# Fitting a helical minibinder to salmon Vps8

A binder for this site has to solve a problem of mixed chemistry. The target, a segment of vacuolar protein sorting-associated protein 8 homolog (isoform X1) from Salmo salar, presents helices rich in leucine, isoleucine and phenylalanine, with polar groups scattered among them. Covering the oily surface means finding a way to accommodate those groups too.

The structures here are computed, and the direction of every binding change is a prediction that no measurement has checked.

The target sequence: MMDSVENCLIHLDITSLDIQQVVQMCWDNQLYDAMIYVFNRGMNDYINPMEKLFQVIGPPLREGKALTDEQVVMGNKLLVYISCSLAGRAYPLGDIPEDLVSQVKNQVLVCIRDRFLE

The starting binder, 64 residues long: METSEAARQKFAEQLRKFLQLLAELLNDEDESIEELVEKARRFKPDADAFVQVAFENIIEALLR

Computed backbone of the complex, before any changes:
């Protein structure tokens, strides 16, 4: 559950953990909100979570294939994420630092263009 | 169940088409925001309410 995972992250000494291992654990366990939390709040990284979601659902979308139930969940999160990013907000709550807002907005749009222009 | 699989396929098709509309916006420098809005308005009728709200929020963010 999201609250349980976030509570674990708060109580862990993040400087004693490899943050890449935390991200991999979240990814491997389908804890996508926790993964995004670590990227946005822990690493100030607003693009890599979107790219990881696109790695899974991008190909079937471009090929016109149906998504699995899990991939539909990922697609819904991606839509919310794009909405937040374009509005200058972090996912699911909070603000992108003002000096990064325009850069993140542009990077999100370029990421979409690179995958879906045709 | 064909109904569940059909619903997932419809979601995927609508998501793909919407992302393609956004991609075209970045590639066309002329009055593309107004054209995107018009295309998005015609596109949405079969999306569930959550997806429609997300599409509308994205369009609104682009218009700022």
């Amino acid at each position: 559950m999201m609250d349980s995972v976030e509570n674990c992250l708060i109580h862990l000494d993040i400087t004693s953990l490899d943050i890449q291992q935390v991200v991999q654990m979240c990814w491997d366990n389908q804890l996508y909100d926790a993964m995004i939390y670590v990227f946005n709040r822990g690493m100030n990284d607003y693009i890599n979570p979107m790219e990881k979601l696109f790695q899974v659902i991008g190909p079937p979308l471009r090929e016109g294939k149906a998504l699995t139930d899990e991939q539909v969940v990922m697609g819904n999160k991606l839509l919310v994420y794009i909405s937040c990013s374009l509005a200058g907000r972090a996912y699911p709550l909070g603000d992108i630092p003002e000096d990064l807002v325009s850069q993140v907005k542009n990077q999100v749009l370029v990421c979409i263009r690179d995958r879906f222009l045709e | 169940m064909e109904t569940s699989e059909a619903a997932r396929q419809k979601f995927a098709e609508q998501l793909r088409k919407f992302l393609q509309l956004l991609a075209e916006l970045l590639n066309d420098e002329d009055e593309s925001i107004e054209e995107l809005v018009e295309k998005a308005r015609r596109f949405k009728p079969d999306a569930d309410a959550f997806v429609q709200v997300a599409f509308e929020n994205i369009i609104e963010a682009l218009l700022r």

The binder meets the target with its first and third helices. Each design is built on the best so far, the working design, and compared with it. Swaps always name binder residues, and the residues they touch belong to the target.

## Along the first helix

We begin with L22T, at a leucine that rests against the target's I112. The swap is predicted to destabilize the complex severely, and no reliable bound arrangement emerges. Threonine is shorter, more polar and less suited to a helix, so it probably cannot replace this hydrophobic contact.

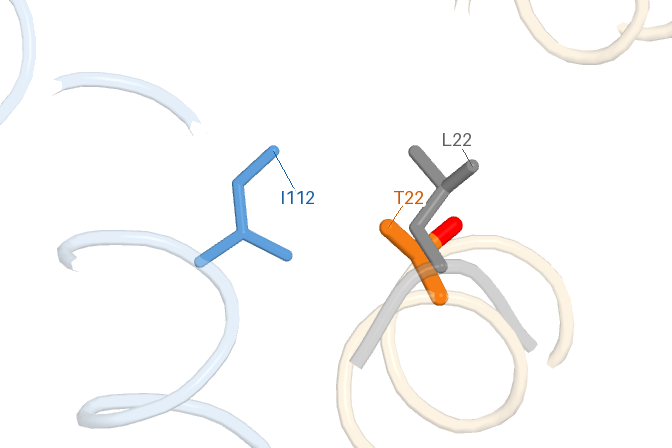
L22T beside the target's I112, with the old side chain in gray, the new one in orange and target residues in blue. Throughout, dashed lines are the polar contacts of just the one model drawn; some don't hold up in repeat predictions, and the text doesn't count them.

R16L replaces an arginine lying against the target's L61 and R62. It is predicted to be neutral. The leucine keeps L61 and trades R62 for F116, perhaps an even exchange, and the starting design stays.

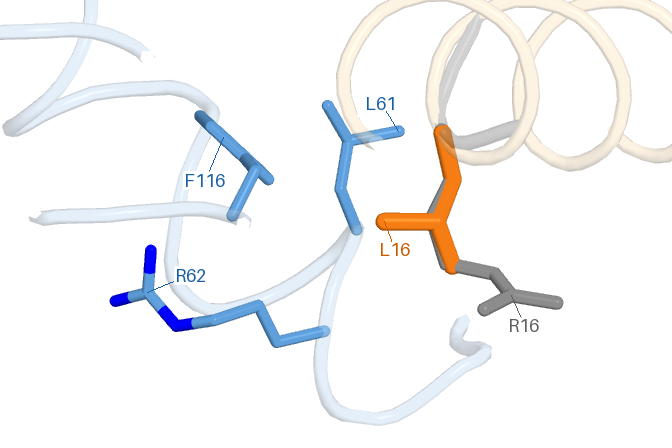
R16L with the target's L61, R62 and F116.

F18W/Q20L/N27L changes residues that graze L79, lean on F116 and touch L117, respectively. The result is a poorer predicted binder. W18 settles against L79, L20 keeps F116 and L27 moves to R113, but the binder's A23 and L62 lose their contacts with F116 and L109. The added hydrophobic bulk may shift the fit, though no single swap can be blamed.

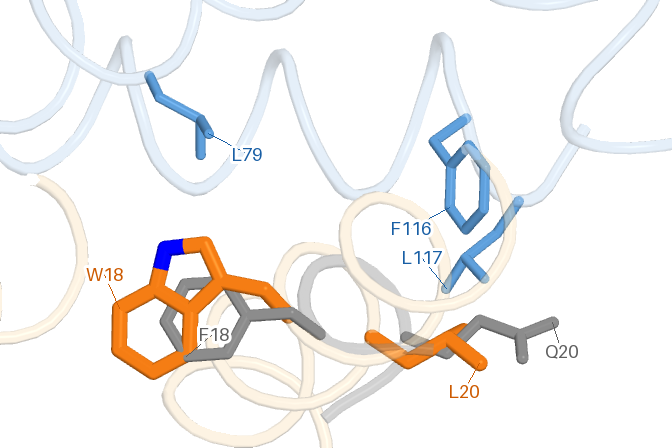
Q20L and F18W with the target's L79, F116 and L117.

In F11Y/L26T/S32T, the phenylalanine sits among the target's L67, V72, G75 and N76, the leucine touches L109 and R113, and the serine is in a loop with no lasting contact. This combination is expected to enhance affinity and becomes the working design. Y11 keeps the ring's contacts and adds hydrogen bonds to N76 and the backbones of V72 and N76, while T26 retains only L109. Tyrosine plausibly suits a partly polar pocket, but the three swaps share the credit.

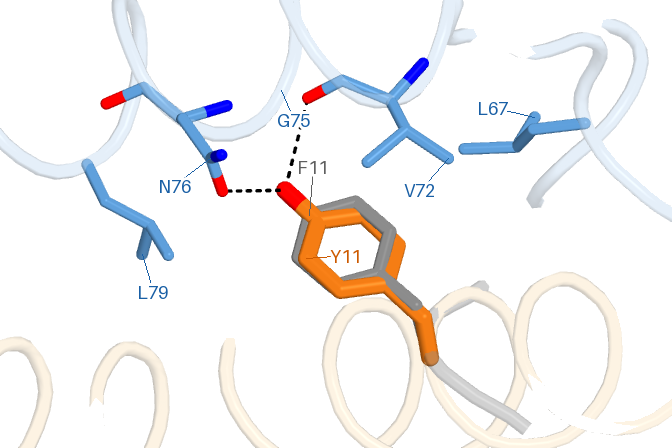
F11Y among the target's L67, V72, G75, N76 and L79.

## Around the target's L79

F18Y/Q20K/A54R alters a ring that skims L79, a glutamine on F116 and a third-helix alanine against L79. This design is expected to be a much weaker binder. Y18 meets L79 and R54 spans L79 and V80, but K20 hardly reaches F116, and the binder's Y11 loses G75 and its hydrogen bond to V72. Crowding a large, charged residue into a nonpolar spot is one possible cause.

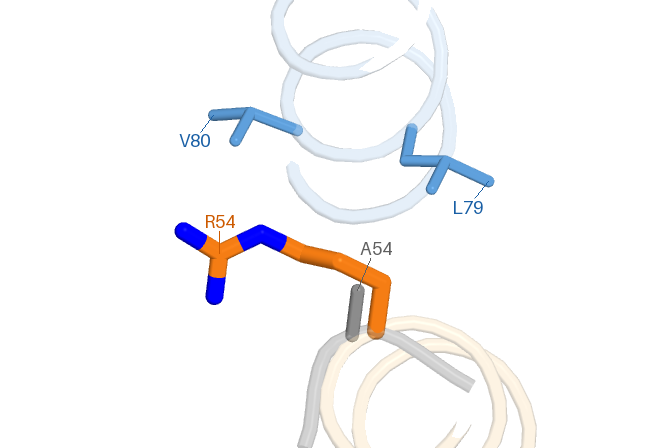
A54R with the target's L79 and V80.

V51Q changes a third-helix valine that has no regular contact with the target. It gives a far better predicted binder and is carried forward. Q51 only brushes L79, while elsewhere the binder's T26 gains a hydrogen bond to R113. The contacts do not explain so large a gain, although glutamine's greater helix propensity could contribute.

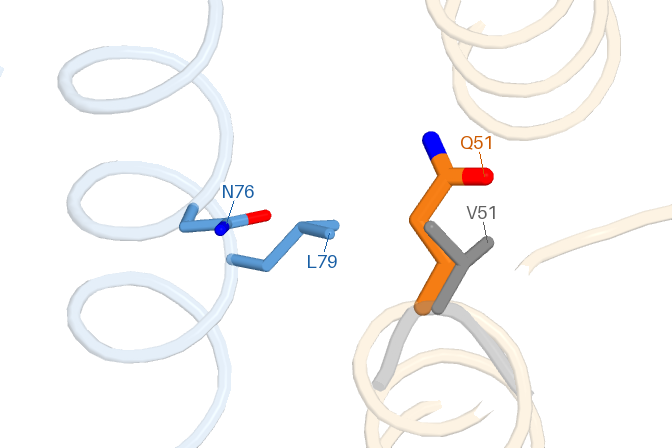
V51Q near the target's N76 and L79.

## The two ends of the interface

R8N/Y11F/R64Q replaces an arginine that lies along L67, T68 and V72 and forms a salt bridge with D69, the hydrogen-bonding tyrosine, and a terminal arginine that grazes L86. The set is predicted to be strongly deleterious. N8 still hydrogen bonds to D69 and the L67 backbone, but the salt bridge is gone. F11 loses the tyrosine's hydrogen bonds, and Q64 holds no contact. The polar losses probably matter, though their shares are unknown.

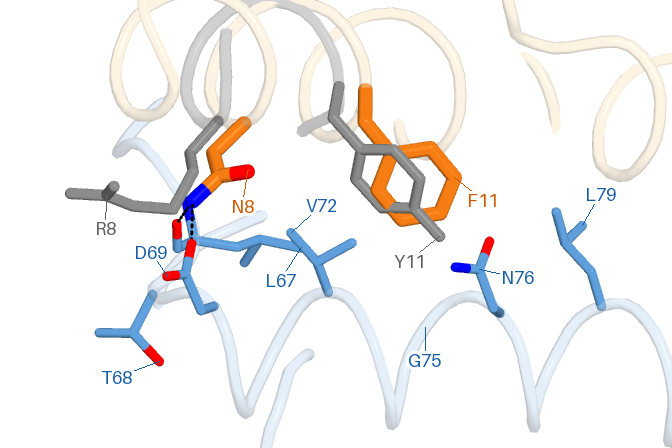
Y11F and R8N with the target's L67, T68, D69, V72, G75, N76 and L79.

R16Y/L25V pairs the arginine, here touching the target's L61, with a leucine that has no steady partner. It is expected to reduce affinity. Y16 spreads over L61, R62 and F116 and V25 remains unengaged, while the binder's T26 loses its hydrogen bonds to R113. A β-branched valine may disturb the helix next to that threonine.

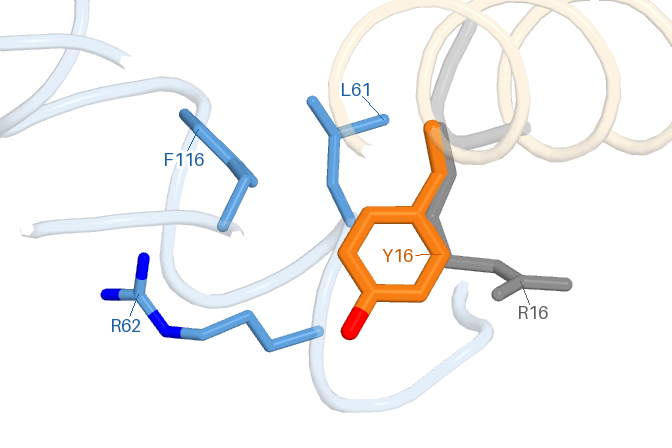
R16Y with the target's L61, R62 and F116.

N57E/A61I acts on the third helix, where the asparagine has no stable contact and the alanine touches L86. The pair is predicted to stabilize the complex and joins the working design. E57 hydrogen bonds to the target's S83, and the binder's I61 covers both L86 and A87. Each seems well matched to its neighbors, carboxylate to hydroxyl and hydrocarbon to hydrocarbon, but either could account for the gain.

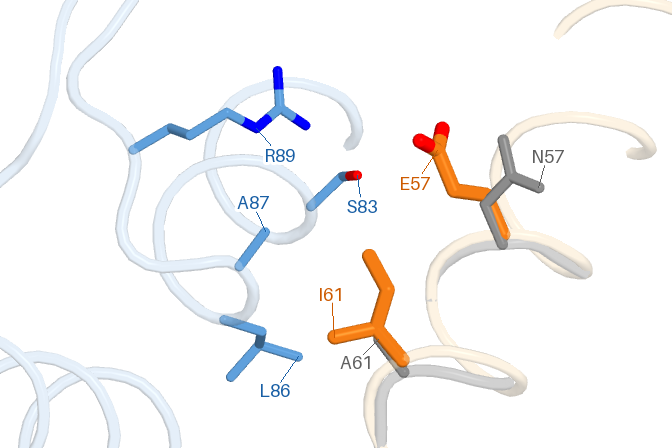
A61I and N57E with the target's S83, L86, A87 and R89.

## The first helix and the target's loop

L21I changes a leucine with no persistent target contact. The outcome is a far poorer predicted binder. Isoleucine makes no contact either, and the binder's L62 loses L109 while its A23 gains F116. These small shifts explain little. Branching close to the backbone may upset the helix or the binder's own packing.

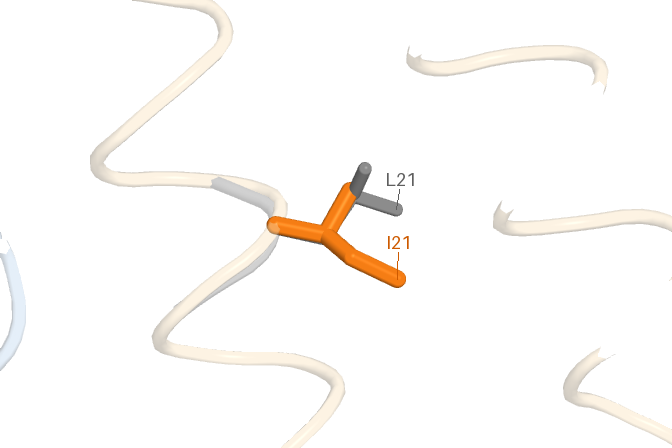
L21I, with no target residue close enough to be drawn.

R16Y now comes alone, replacing an arginine that rests on the target's R62 and hydrogen bonds to its backbone. It is predicted to be neutral and is not kept. The ring touches L61, R62 and F116, perhaps offsetting the lost bond. This casts suspicion on L25V in the earlier pair, although the working design has since changed.

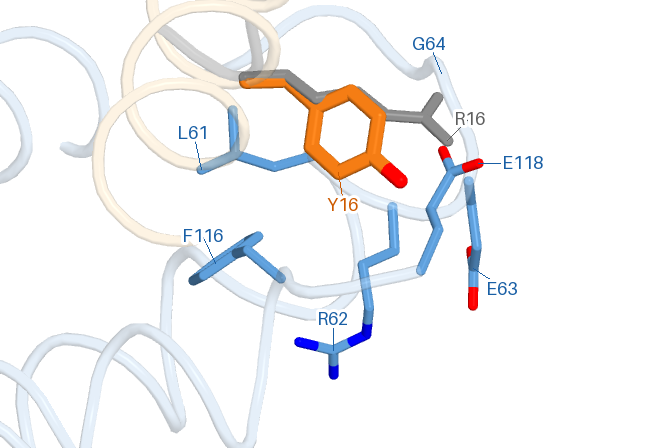
R16Y with the target's L61, R62, E63, G64, F116 and E118.

In T3M/Q9K/V37A, the threonine hydrogen bonds to D69, the glutamine touches A66 and bonds to the backbones of G64 and A66, and the second-helix valine lacks a target partner. Affinity is expected to stay about the same, so the working design stands. M3 moves onto V72, K9 keeps only its packing on A66, and A37 stays uninvolved. The lost bonds may be worth little at this edge of the interface.

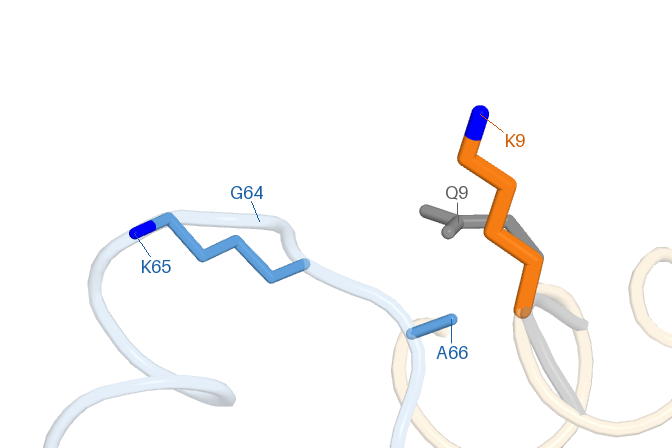
Q9K beside the target's G64, K65 and A66.

R16Y/Q20R/L25V changes the arginine on R62, the unengaged leucine, and a glutamine that touches F116 and now hydrogen bonds to E118. This is expected to be a weaker binder. Y16 makes its usual contacts, R20 packs against F116 and E118 and bonds to the F116 backbone, and V25 still has no partner. Since R16Y alone is predicted to be neutral, L25V is again a suspect, as is Q20R.

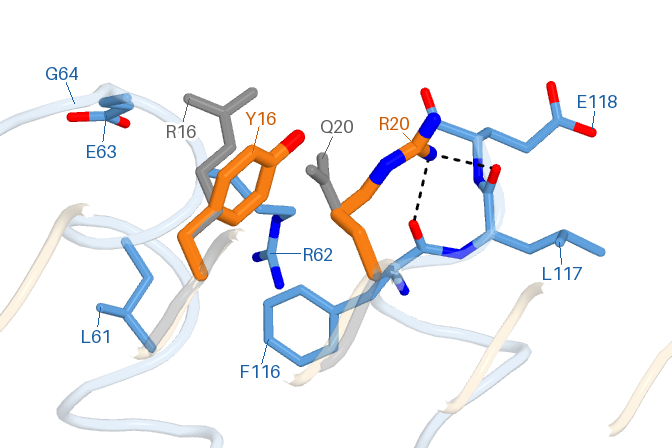
R16Y and Q20R with the target's L61, R62, E63, G64, F116, L117 and E118.

Q9K/D30G combines the glutamine bonded to G64 and A66 with a loop aspartate that has no lasting target contact. The pair is predicted to be neutral and is left behind. K9 touches A66 without the hydrogen bonds, and G30 engages nothing, suggesting that both positions have some latitude.

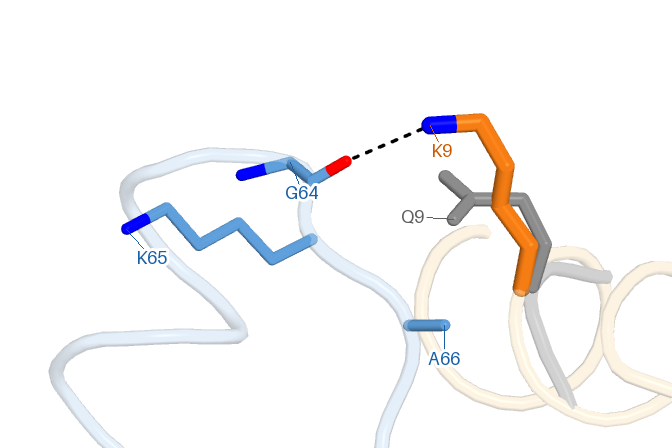
Q9K with the target's loop residues G64, K65 and A66.

## The S83 patch and the rim

E5D/E57I replaces one glutamate that grazes A66 and another that hydrogen bonds to S83. It is expected to reduce affinity sharply. D5 has no steady contact, while I57 lies against L79, I82 and S83. Covering a hydroxyl while removing its partner could be costly, though aspartate may also weaken the first helix.

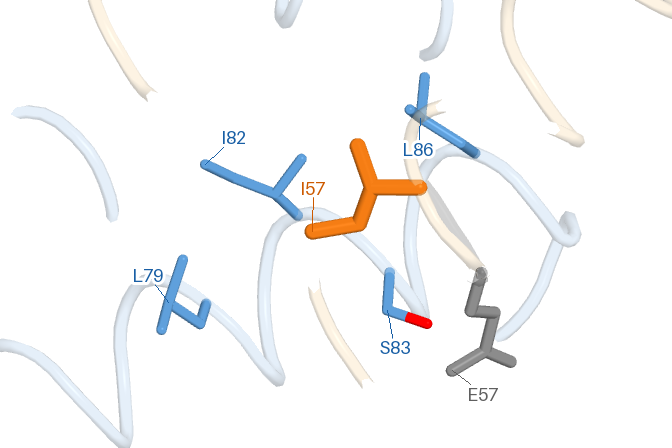
E57I with the target's L79, I82, S83 and L86, with the old binder laid onto the new pose.

Q9K by itself tests the glutamine's bonds to the G64 and A66 backbones. Predicted binding is essentially unchanged, and Q9 stays. Lysine keeps only the contact with A66, so those bonds appear dispensable, perhaps because water can replace them.

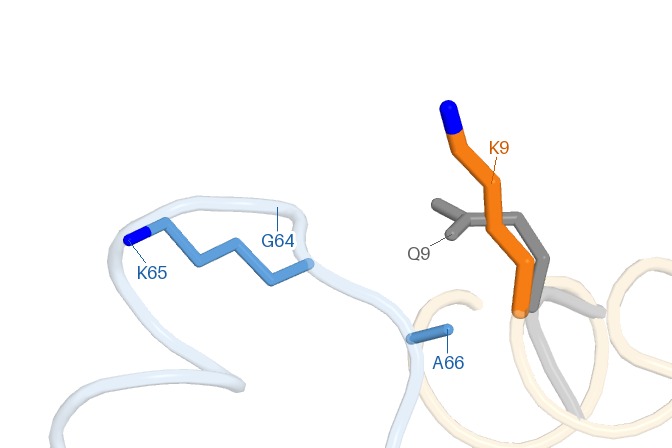
Q9K next to the target's G64, K65 and A66.

E57R/I58L changes the partner of S83 and an isoleucine seated on L79, I82 and S83. Together they are predicted to destabilize the complex greatly. R57 scarcely reaches S83, L58 merely skims L86, and the binder's Y11 loses some of its hold on V72 and N76. Either the charge reversal or leucine's different shape could unseat the third helix.

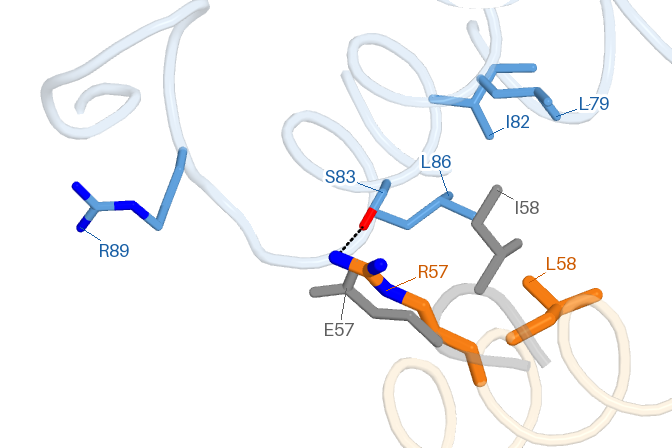
I58L and E57R with the target's L79, I82, S83, L86 and R89.

T3M/R16Y replaces the residues hydrogen bonded to D69 and the R62 backbone. It is neither a better nor a poorer predicted binder, and is not adopted. M3 touches V72 and Y16 covers L61, R62 and F116, so new packing may balance the lost polar contacts.

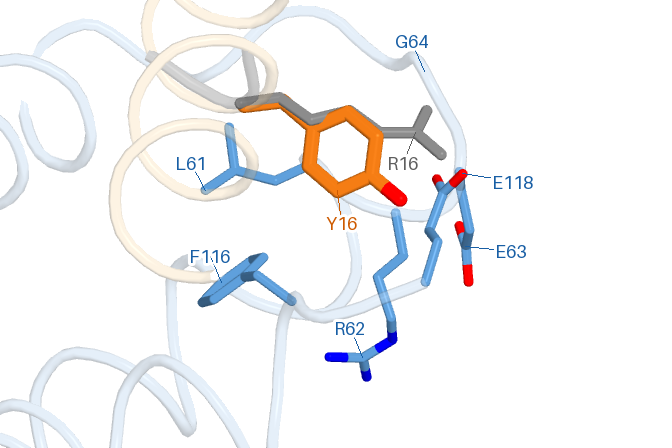
R16Y near the target's L61, R62, E63, G64, F116 and E118.

T3M alone removes the threonine hydroxyl near D69. It is predicted to be neutral, leaving the working design in place. Methionine rests on V72 and bonds to D69 through its backbone, apparently a fair substitute.

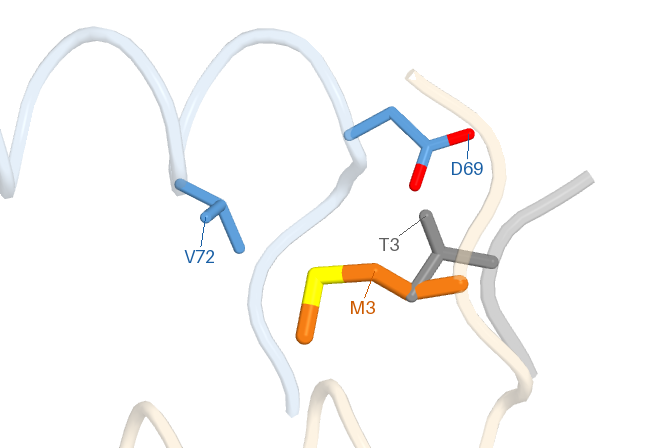
T3M with the target's D69 and V72.

## What the target wants

The best design carries F11Y/L26T/S32T/V51Q/N57E/A61I. It is a far better predicted binder than the start, and its interface is modelled with confidence.

Its sequence: METSEAARQKYAEQLRKFLQLLAELTNDEDETIEELVEKARRFKPDADAFQQVAFEEIIEILLR

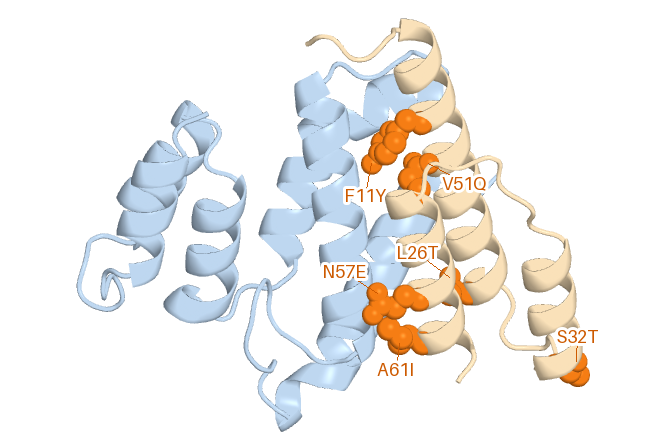
The final complex, with the target in pale blue, the binder in pale orange and the side chains that differ from the start as orange spheres.

The predictions favor a hydrophobic center, with the binder's L22 on the target's I112, a small A54 on L79, I58 across L79, I82 and S83, and I61 over L86 and A87. The binder's L15, L19, F50 and F55 extend this surface but were never varied.

Around that center they favor matched polar groups: the binder's R8 at D69, Y11 at N76, T26 at R113 and E57 at S83. These preferences, like those at 54, 58 and 61, come from combined swaps and are less certain. Single swaps give firmer support for leucine at 21 and 22 and glutamine at 51, even though positions 21 and 51 have little or no target contact.

Binder positions 3, 9 and 16 tolerate the alternatives tried. The predictions argue against β-branched replacements at 21, 22 and probably 25, and more tentatively against a bulky charge at 54 or isoleucine or arginine at 57. Extra contact alone is a poor guide, since several designs add packing and still lose predicted affinity.